Q: What is the starting design, and how does it sit on its target?

The target, a multi-ubiquitin domain-containing protein from an unclassified Streptomyces: MSRAAVVTRGTVSLASMKSMRGAEMSDVSAAPGAHQRGYKIVVNTREKTVHKDTLTFEEVVRLAFDPVPSGPNVFITVSFRHAHQKPADGTLSAGESVEIKNGTVFTVVATDKS

The 70-residue minibinder: DEELREMAFRYILILIMAFQDGVINSLEEFEEKKEIFDEAMKELAPGDETIIRMYDKILKRMREFLEARA

Folding the sequences together gives this model.
């Protein structure tokens, strides 16, 4: 029942962050926009690759939890650091979005009841 | 100063987790704990407007959540 209230404390090593390093696919690099390879960000200590310049509150929560916690007593916070905007650090609320870059870090915490 | 900001982020996380784990369940408990957290924030983020805004925004959400449950 309370499984959605878990803050991920998993270990993210420097080696784990290299899983997509150097694997830039020159054959497919012709796509414009947010980079063919996308942006490498961290969500709750886990590396994620996203192919958008901007993430909404809901998109970030979905990156952190699958399924997304829901219900009338669910309290979710999203904090970001090193975003591609000013201020580069802050809290993201429902209905807001944040511009990201390689190295943007999100911390998402959820609870499901009192 | 970047180390202090990292410590302040971690402290805000601890506050969020304490709230979510049921350590704070009423407005009275919230206001009591807030005094302690305010003192710690003064030491971790003196004059750091970004951290202070984050802190205030999170505390406001916590208060609103507790009020809605009353």
């Amino acid at each position: 029942m309370s499984r959605a209230a878990v803050v991920t404390r998993g270990t993210v090593s420097l080696a784990s962050m290299k899983s997509m390093r150097g694997a830039e696919m020159s054959d497919v690099s012709a796509a414009p926009g947010a980079h063919q390879r996308g942006y490498k960000i961290v969500v709750n200590t886990r590396e994620k690759t996203v192919h958008k310049d901007t993430l909404t509150f809901e998109e970030v929560v979905r990156l952190a939890f699958d399924p997304v916690p829901s219900g009338p007593n669910v309290f979710i916070t999203v904090s970001f650091r090193h975003a591609h905007q000013k201020p580069a650090d802050g809290t993201l609320s429902a209905g807001e979005s944040v511009e990201i870059k390689n190295g943007t870090v999100f911390t998402v915490v959820a609870t499901d009841k009192s | 100063d970047e180390e202090l900001r990292e410590m302040a982020f971690r402290y805000i996380l601890i506050l969020i987790m304490a709230f979510q784990d049921g350590v704070i369940n009423s407005l009275e408990e919230f206001e009591e704990k807030k005094e302690i957290f305010d003192e710690a924030m003064k030491e971790l983020a003196p004059g750091d407007e970004t951290i202070i805004r984050m802190y205030d925004k999170i505390l406001k959400r916590m208060r609103e959540f507790l009020e809605a449950r009353a």

A: Its helices 1 and 3 lie against the target's strands. Binder R5 and E6 form salt bridges with target D89 and R81, while binder F19, R61, M62 and F65 gather around target F75. All structures and outcomes here are computed predictions, not measurements.

Q: Round 1 edits the binder with Q20->K, R61->Q and R69->N. Q20 hydrogen-bonds to the target's F75 and T111 and packs on V109. R61 contacts the target's F75 and I76 backbone, and R69 has no steady partner. Keep or toss?

A: Keep; predicted binding improves greatly, making this the incumbent, the design to beat. K20 hydrogen-bonds to the target's A110 backbone and packs on T111. Q61 retains target F75 and bonds to S93, while N69 grazes target P72 and N73. Lysine's reach may suit that backbone site, but no edit is isolated.

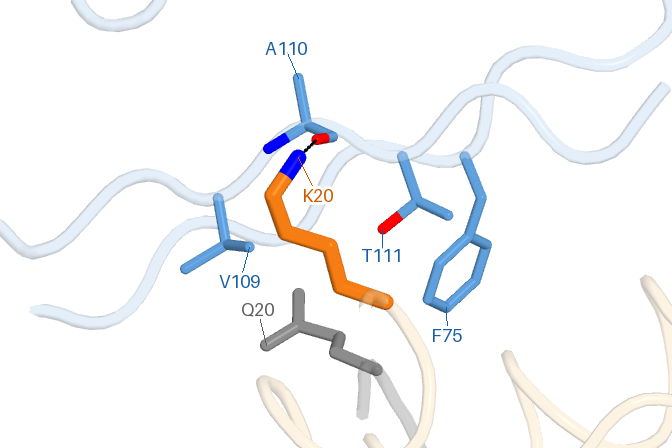
Q20->K near target F75, V109, A110 and T111, with the old side chain gray, the new one orange and target residues blue. Here and below, any dashes link polar atoms that lie close in one sampled model; the text counts only contacts that most of the models share.

Q: Round 2 tries E3->R, F19->E and I24->M. E3 lacks a steady contact, F19 packs on target F75 and K113, and I24's backbone bonds to K113. Is affinity likely to rise or fall?

A: Likely to fall sharply, with no reliable placement on the target. Putting a charge where a ring meets target F75 is one plausible cause.

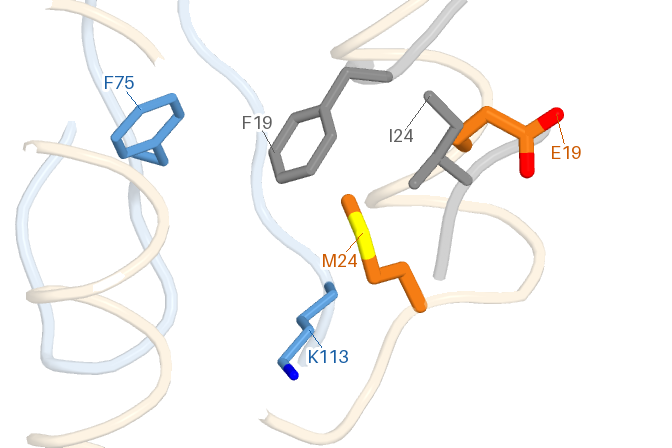
F19->E and I24->M near target F75 and K113.

Q: Round 3 brings K20->L, Q61->F and N69->I. These positions contact target A110 and T111, F75 and S93, and, lightly, P72 and N73, respectively. What happens to binding?

A: It likely drops steeply, and the pose becomes uncertain. None of these hydrophobic side chains can supply the hydrogen bonds to target A110 and S93, which may be why.

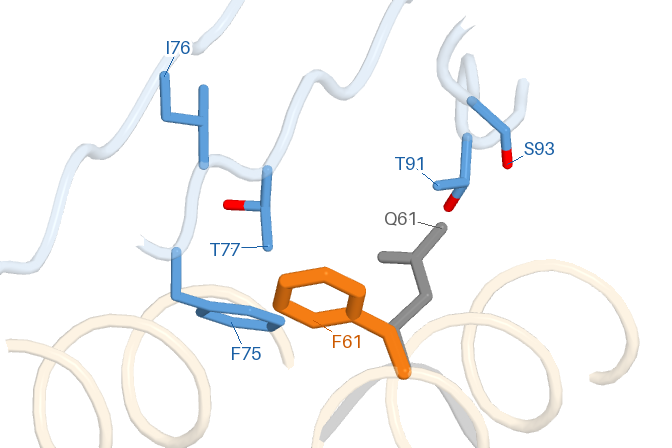
Q61->F, overlaid on the earlier pose, near target F75, T91 and S93.

Q: Round 4 tries D1->S, M54->L and K57->S. D1 has no steady partner, M54 rests on target D89 and G90, and K57 bonds to target T91 and pairs with E96. A stronger or weaker candidate?

A: Much weaker, it seems, with no dependable pose. Serine lacks the length and charge for the salt bridge, and branched leucine may fit poorly where flexible methionine lies.

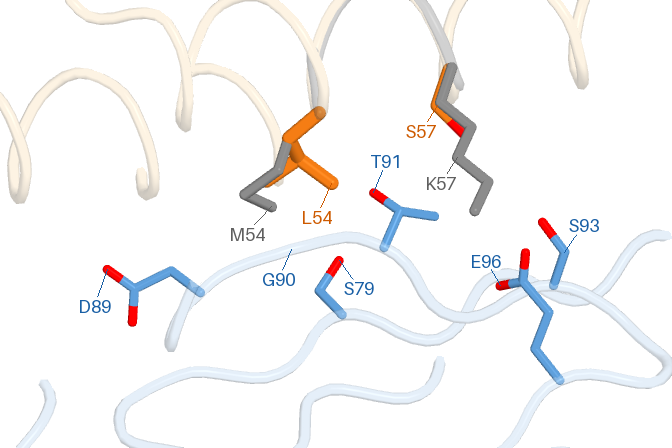
M54->L and K57->S, overlaid on the earlier pose, near target G90, T91 and E96.

Q: Round 5 is R53->K, at a helix 3 position with no steady target contact. Keep or toss?

A: Keep; computed binding improves, and this becomes the incumbent. K53 has no steady partner either, so the contacts leave the gain unexplained.

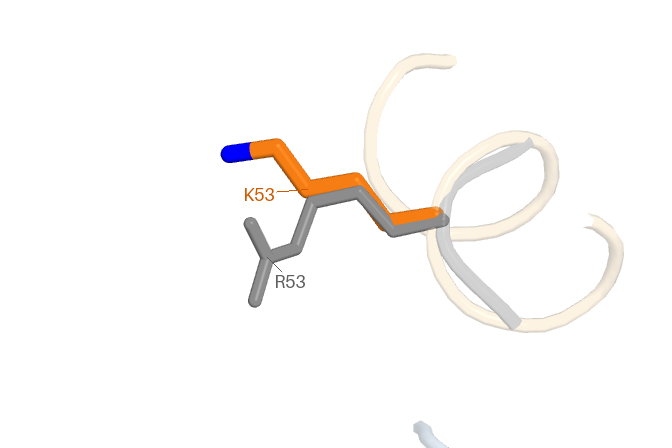
R53->K, with no target residue close enough to draw.

Q: Round 6 combines K33->L, I52->M and Q61->R. Only Q61 has steady target contacts, with F75 and S93. Is affinity likely to be gained or lost?

A: Likely gained, so all these edits carry forward. L33 and M52 stay off the interface, while the restored R61 packs on target F75 and bonds to the I76 backbone. Binder I16, F19 and M54 gain packing on target T77, T111 and T91, respectively, though M54 loses a backbone bond to T91. Arginine's length may help seat the binder, but the credit cannot be separated.

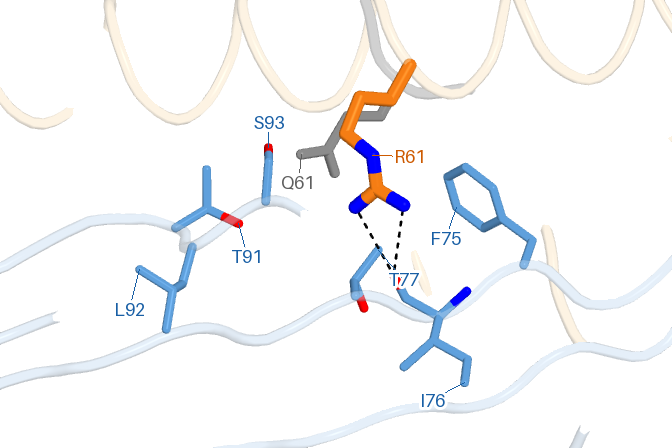
Q61->R near target F75, I76 and S93.

Q: Round 7 tries L13->M, E29->S and R61->Q. L13 brushes target S79 and T107, E29 has no steady partner, and R61 holds target F75 and I76. What happens to binding?

A: It likely goes down, so the incumbent stays. M13 packs on target T107, and Q61 trades target I76 for S93. Despite new bonds to target T91 and S93, the binder loses I16's packing on T77, M54's on T91 and N25's bond to K113. Alongside round 6, this suggests arginine suits position 61 better, and that round 1 gained through its other edits.

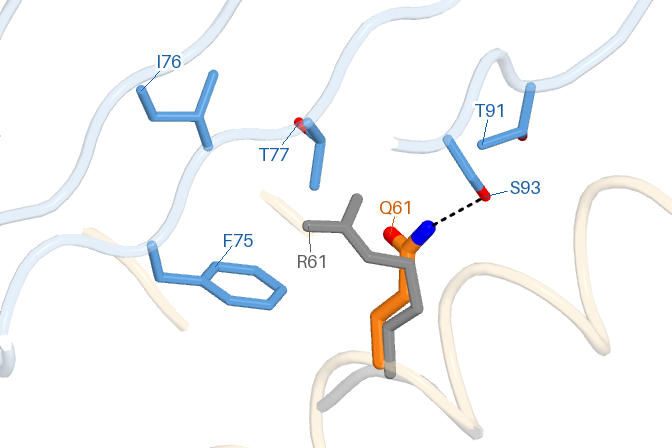
R61->Q near target F75, I76 and S93.

Q: Round 8 makes I16->V, F19->Y and K57->Y. I16 packs on target T77 and V109, F19 on target F75, T111 and K113, and K57 engages target T91 and E96. Stronger or weaker?

A: Far weaker, it seems, and no convincing complex emerges. Valine may underfill its site, Y19 adds a hydroxyl to a packed surface, and Y57 cannot form the salt bridge.

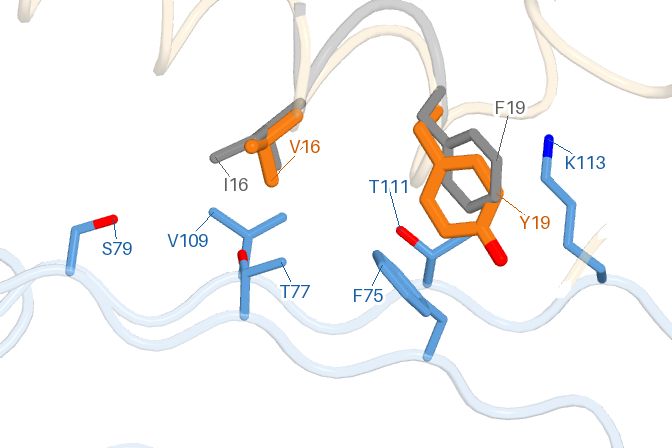
F19->Y and I16->V, overlaid on the earlier pose, near target F75, T77, V109 and T111.

Q: Round 9 is R5->Y, replacing the salt bridge partner of target D89. Keep or toss?

A: Either; predicted binding is about the same, and the incumbent retains R5. Y5 hydrogen-bonds to and packs on target D89, apparently compensating for the charge pair, although binder F19 loses its packing on target T111.

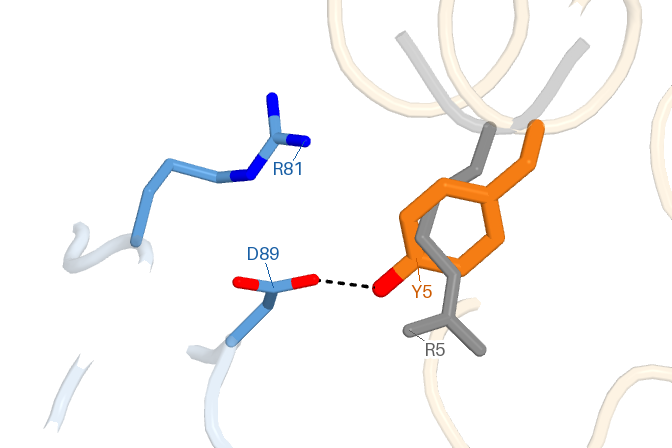
R5->Y near target R81 and D89.

Q: Round 10 tries F19->T, K20->M and R61->W. F19 and R61 flank target F75, and K20 packs on target V109 and T111. K20 and R61 also bond to the target's backbone. How is affinity likely to shift?

A: Likely far downward, with the binder's position unresolved. Threonine offers little packing surface, methionine cannot donate lysine's hydrogen bond, and tryptophan may be too bulky. Any of these could matter.

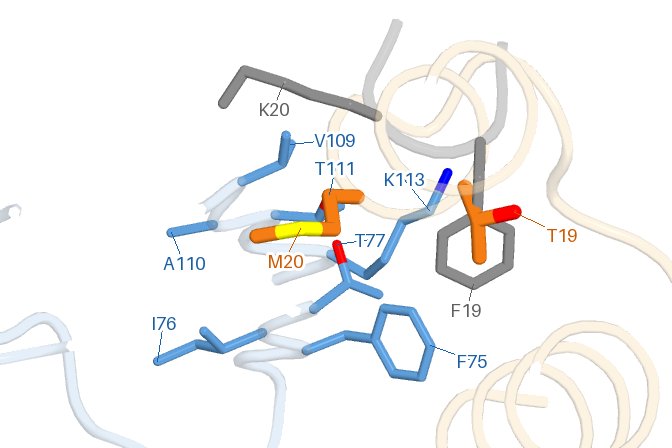
F19->T and K20->M, overlaid on the earlier pose, near target F75, A110 and T111.

Q: Round 11 changes only I16->M, where isoleucine packs on target T77 and V109. What happens to binding?

A: It likely falls a long way. M16 touches the same residues, but binder K20 loses its bond to target A110, and binder M54 swaps packing on target T91 for a backbone bond. The site seems to need isoleucine's compact, branched shape, with a longer chain shifting neighbouring contacts.

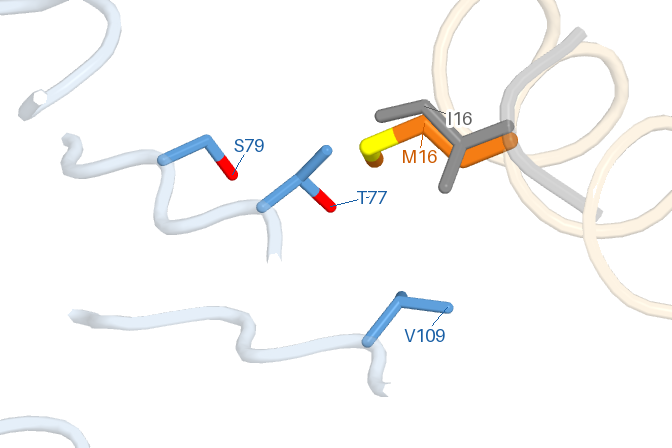
I16->M near target T77, S79 and V109.

Q: Round 12 combines F19->Y, M54->I and N69->M. F19 lies on target F75, T111 and K113, M54 covers target G90 and T91, and N69 skims target P72 and N73. Stronger or weaker?

A: Considerably weaker, it seems, without a trustworthy pose. Tyrosine at 19 again accompanies a loss, but rigid isoleucine might also fit badly against the target's glycine.

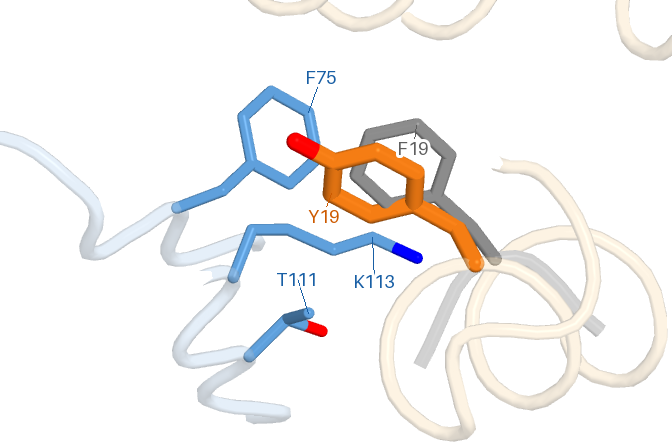
F19->Y, overlaid on the earlier pose, near target F75, T111 and K113.

Q: Round 13 tries L13->S, N25->Y and M54->S. L13 lightly touches target S79 and T107, N25 bonds to target K113, and M54 packs on target G90 and T91. Keep or toss?

A: Toss; modelled binding worsens greatly, and no clear binding mode remains. The serines remove hydrophobic bulk from both contacting helices, and tyrosine may disrupt the loop's hydrogen bond.

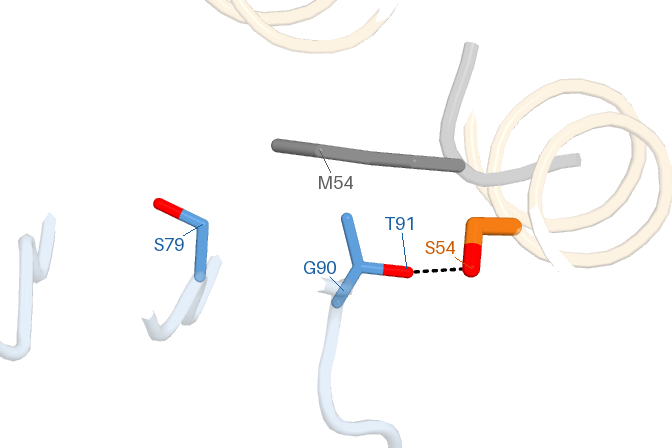
M54->S near target S79, G90 and T91.

Q: Round 14 makes E6->L, F9->M and F65->D. E6 pairs with target R81, F9 packs on it, and F65 lies against target N73, F75 and K113. Is affinity likely to rise or fall?

A: Likely to fall heavily, with no settled pose. Target R81 would lose both its acidic and aromatic partners, while aspartate would put a charge beside target F75.

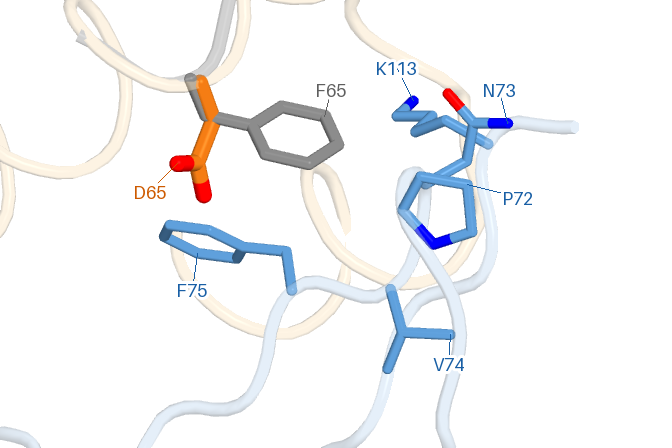
F65->D, overlaid on the earlier pose, near target N73, F75 and K113.

Q: Round 15 is D56->N, at a position without steady target contact. What happens to binding?

A: It likely stays put, and the incumbent retains D56. N56 also finds no partner, so this charge appears unimportant to the interface.

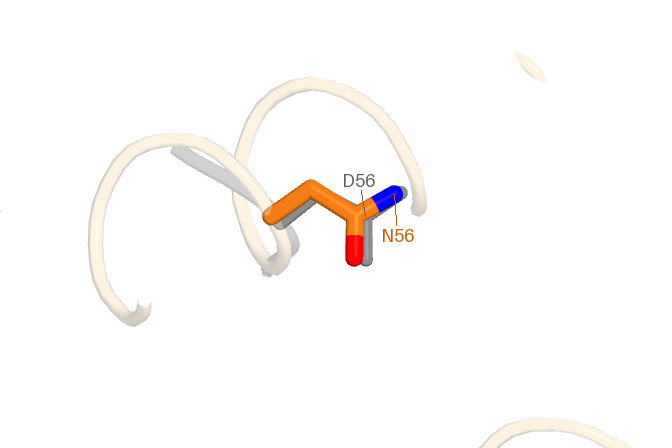
D56->N, with no target residue near enough to show.

Q: Round 16 tries I16->V, F19->L and M54->L. The old residues pack on target T77 and V109, on F75, T111 and K113, and on G90 and T91, respectively. Stronger or weaker?

A: Much weaker, it seems, with no credible placement. Every replacement is still hydrophobic, which suggests that size and shape matter at one or more of these sites.

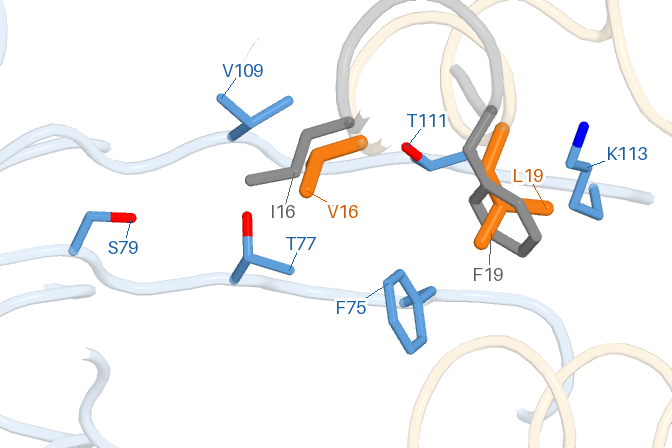
F19->L and I16->V, overlaid on the earlier pose, near target F75, T77, V109 and T111.

Q: Round 17 combines L13->I, I58->T and F65->L. L13 grazes target S79 and T107, I58 packs on target T91, and F65 meets target N73, F75 and K113. Keep or toss?

A: Toss; predicted binding is far worse, and the pose is uncertain. Losing the ring at 65 and hydrophobic bulk at 58 could both loosen helix 3.

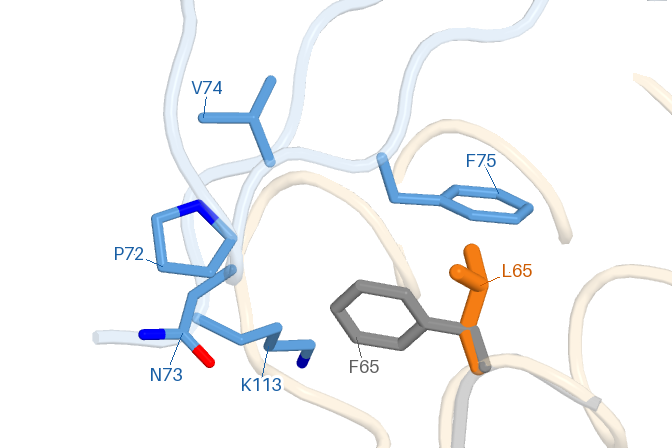
F65->L, overlaid on the earlier pose, near target N73, F75 and K113.

Q: Which design is best overall?

A: The round 6 design, carrying Q20->K, K33->L, I52->M, R53->K and R69->N, with R61 restored. It has a confidently modelled interface and is predicted to bind far better than the start.

Its sequence: DEELREMAFRYILILIMAFKDGVINSLEEFEELKEIFDEAMKELAPGDETIMKMYDKILKRMREFLEANA

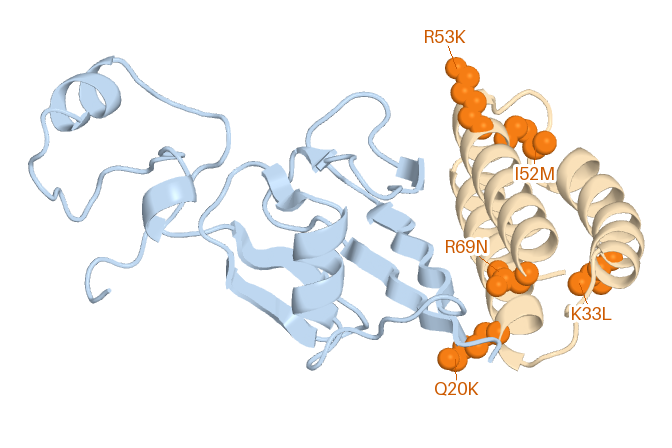
The whole final complex, target pale blue and binder pale orange, with side chains that differ from the start as orange spheres.

Q: What does this target want from a binder?

A: The predictions favor closely fitted packing: binder F19 and F65 around target F75, I16 on target T77 and V109, and M54 and I58 along target G90 and T91. They also favor long, positive side chains that reach the target's backbone, K20 to A110, R61 to I76 and K57 to T91, with K57 also pairing with E96. Binder E6 and F9 hold target R81, while position 5 accepts arginine or tyrosine opposite target D89.

The clearest thing to avoid is methionine at 16, which is predicted to be costly on its own. Replacing the rings at 19 and 65, changing M54, or removing the basic side chains at 20 and 57 also looks unfavorable, though that evidence comes only from combined edits.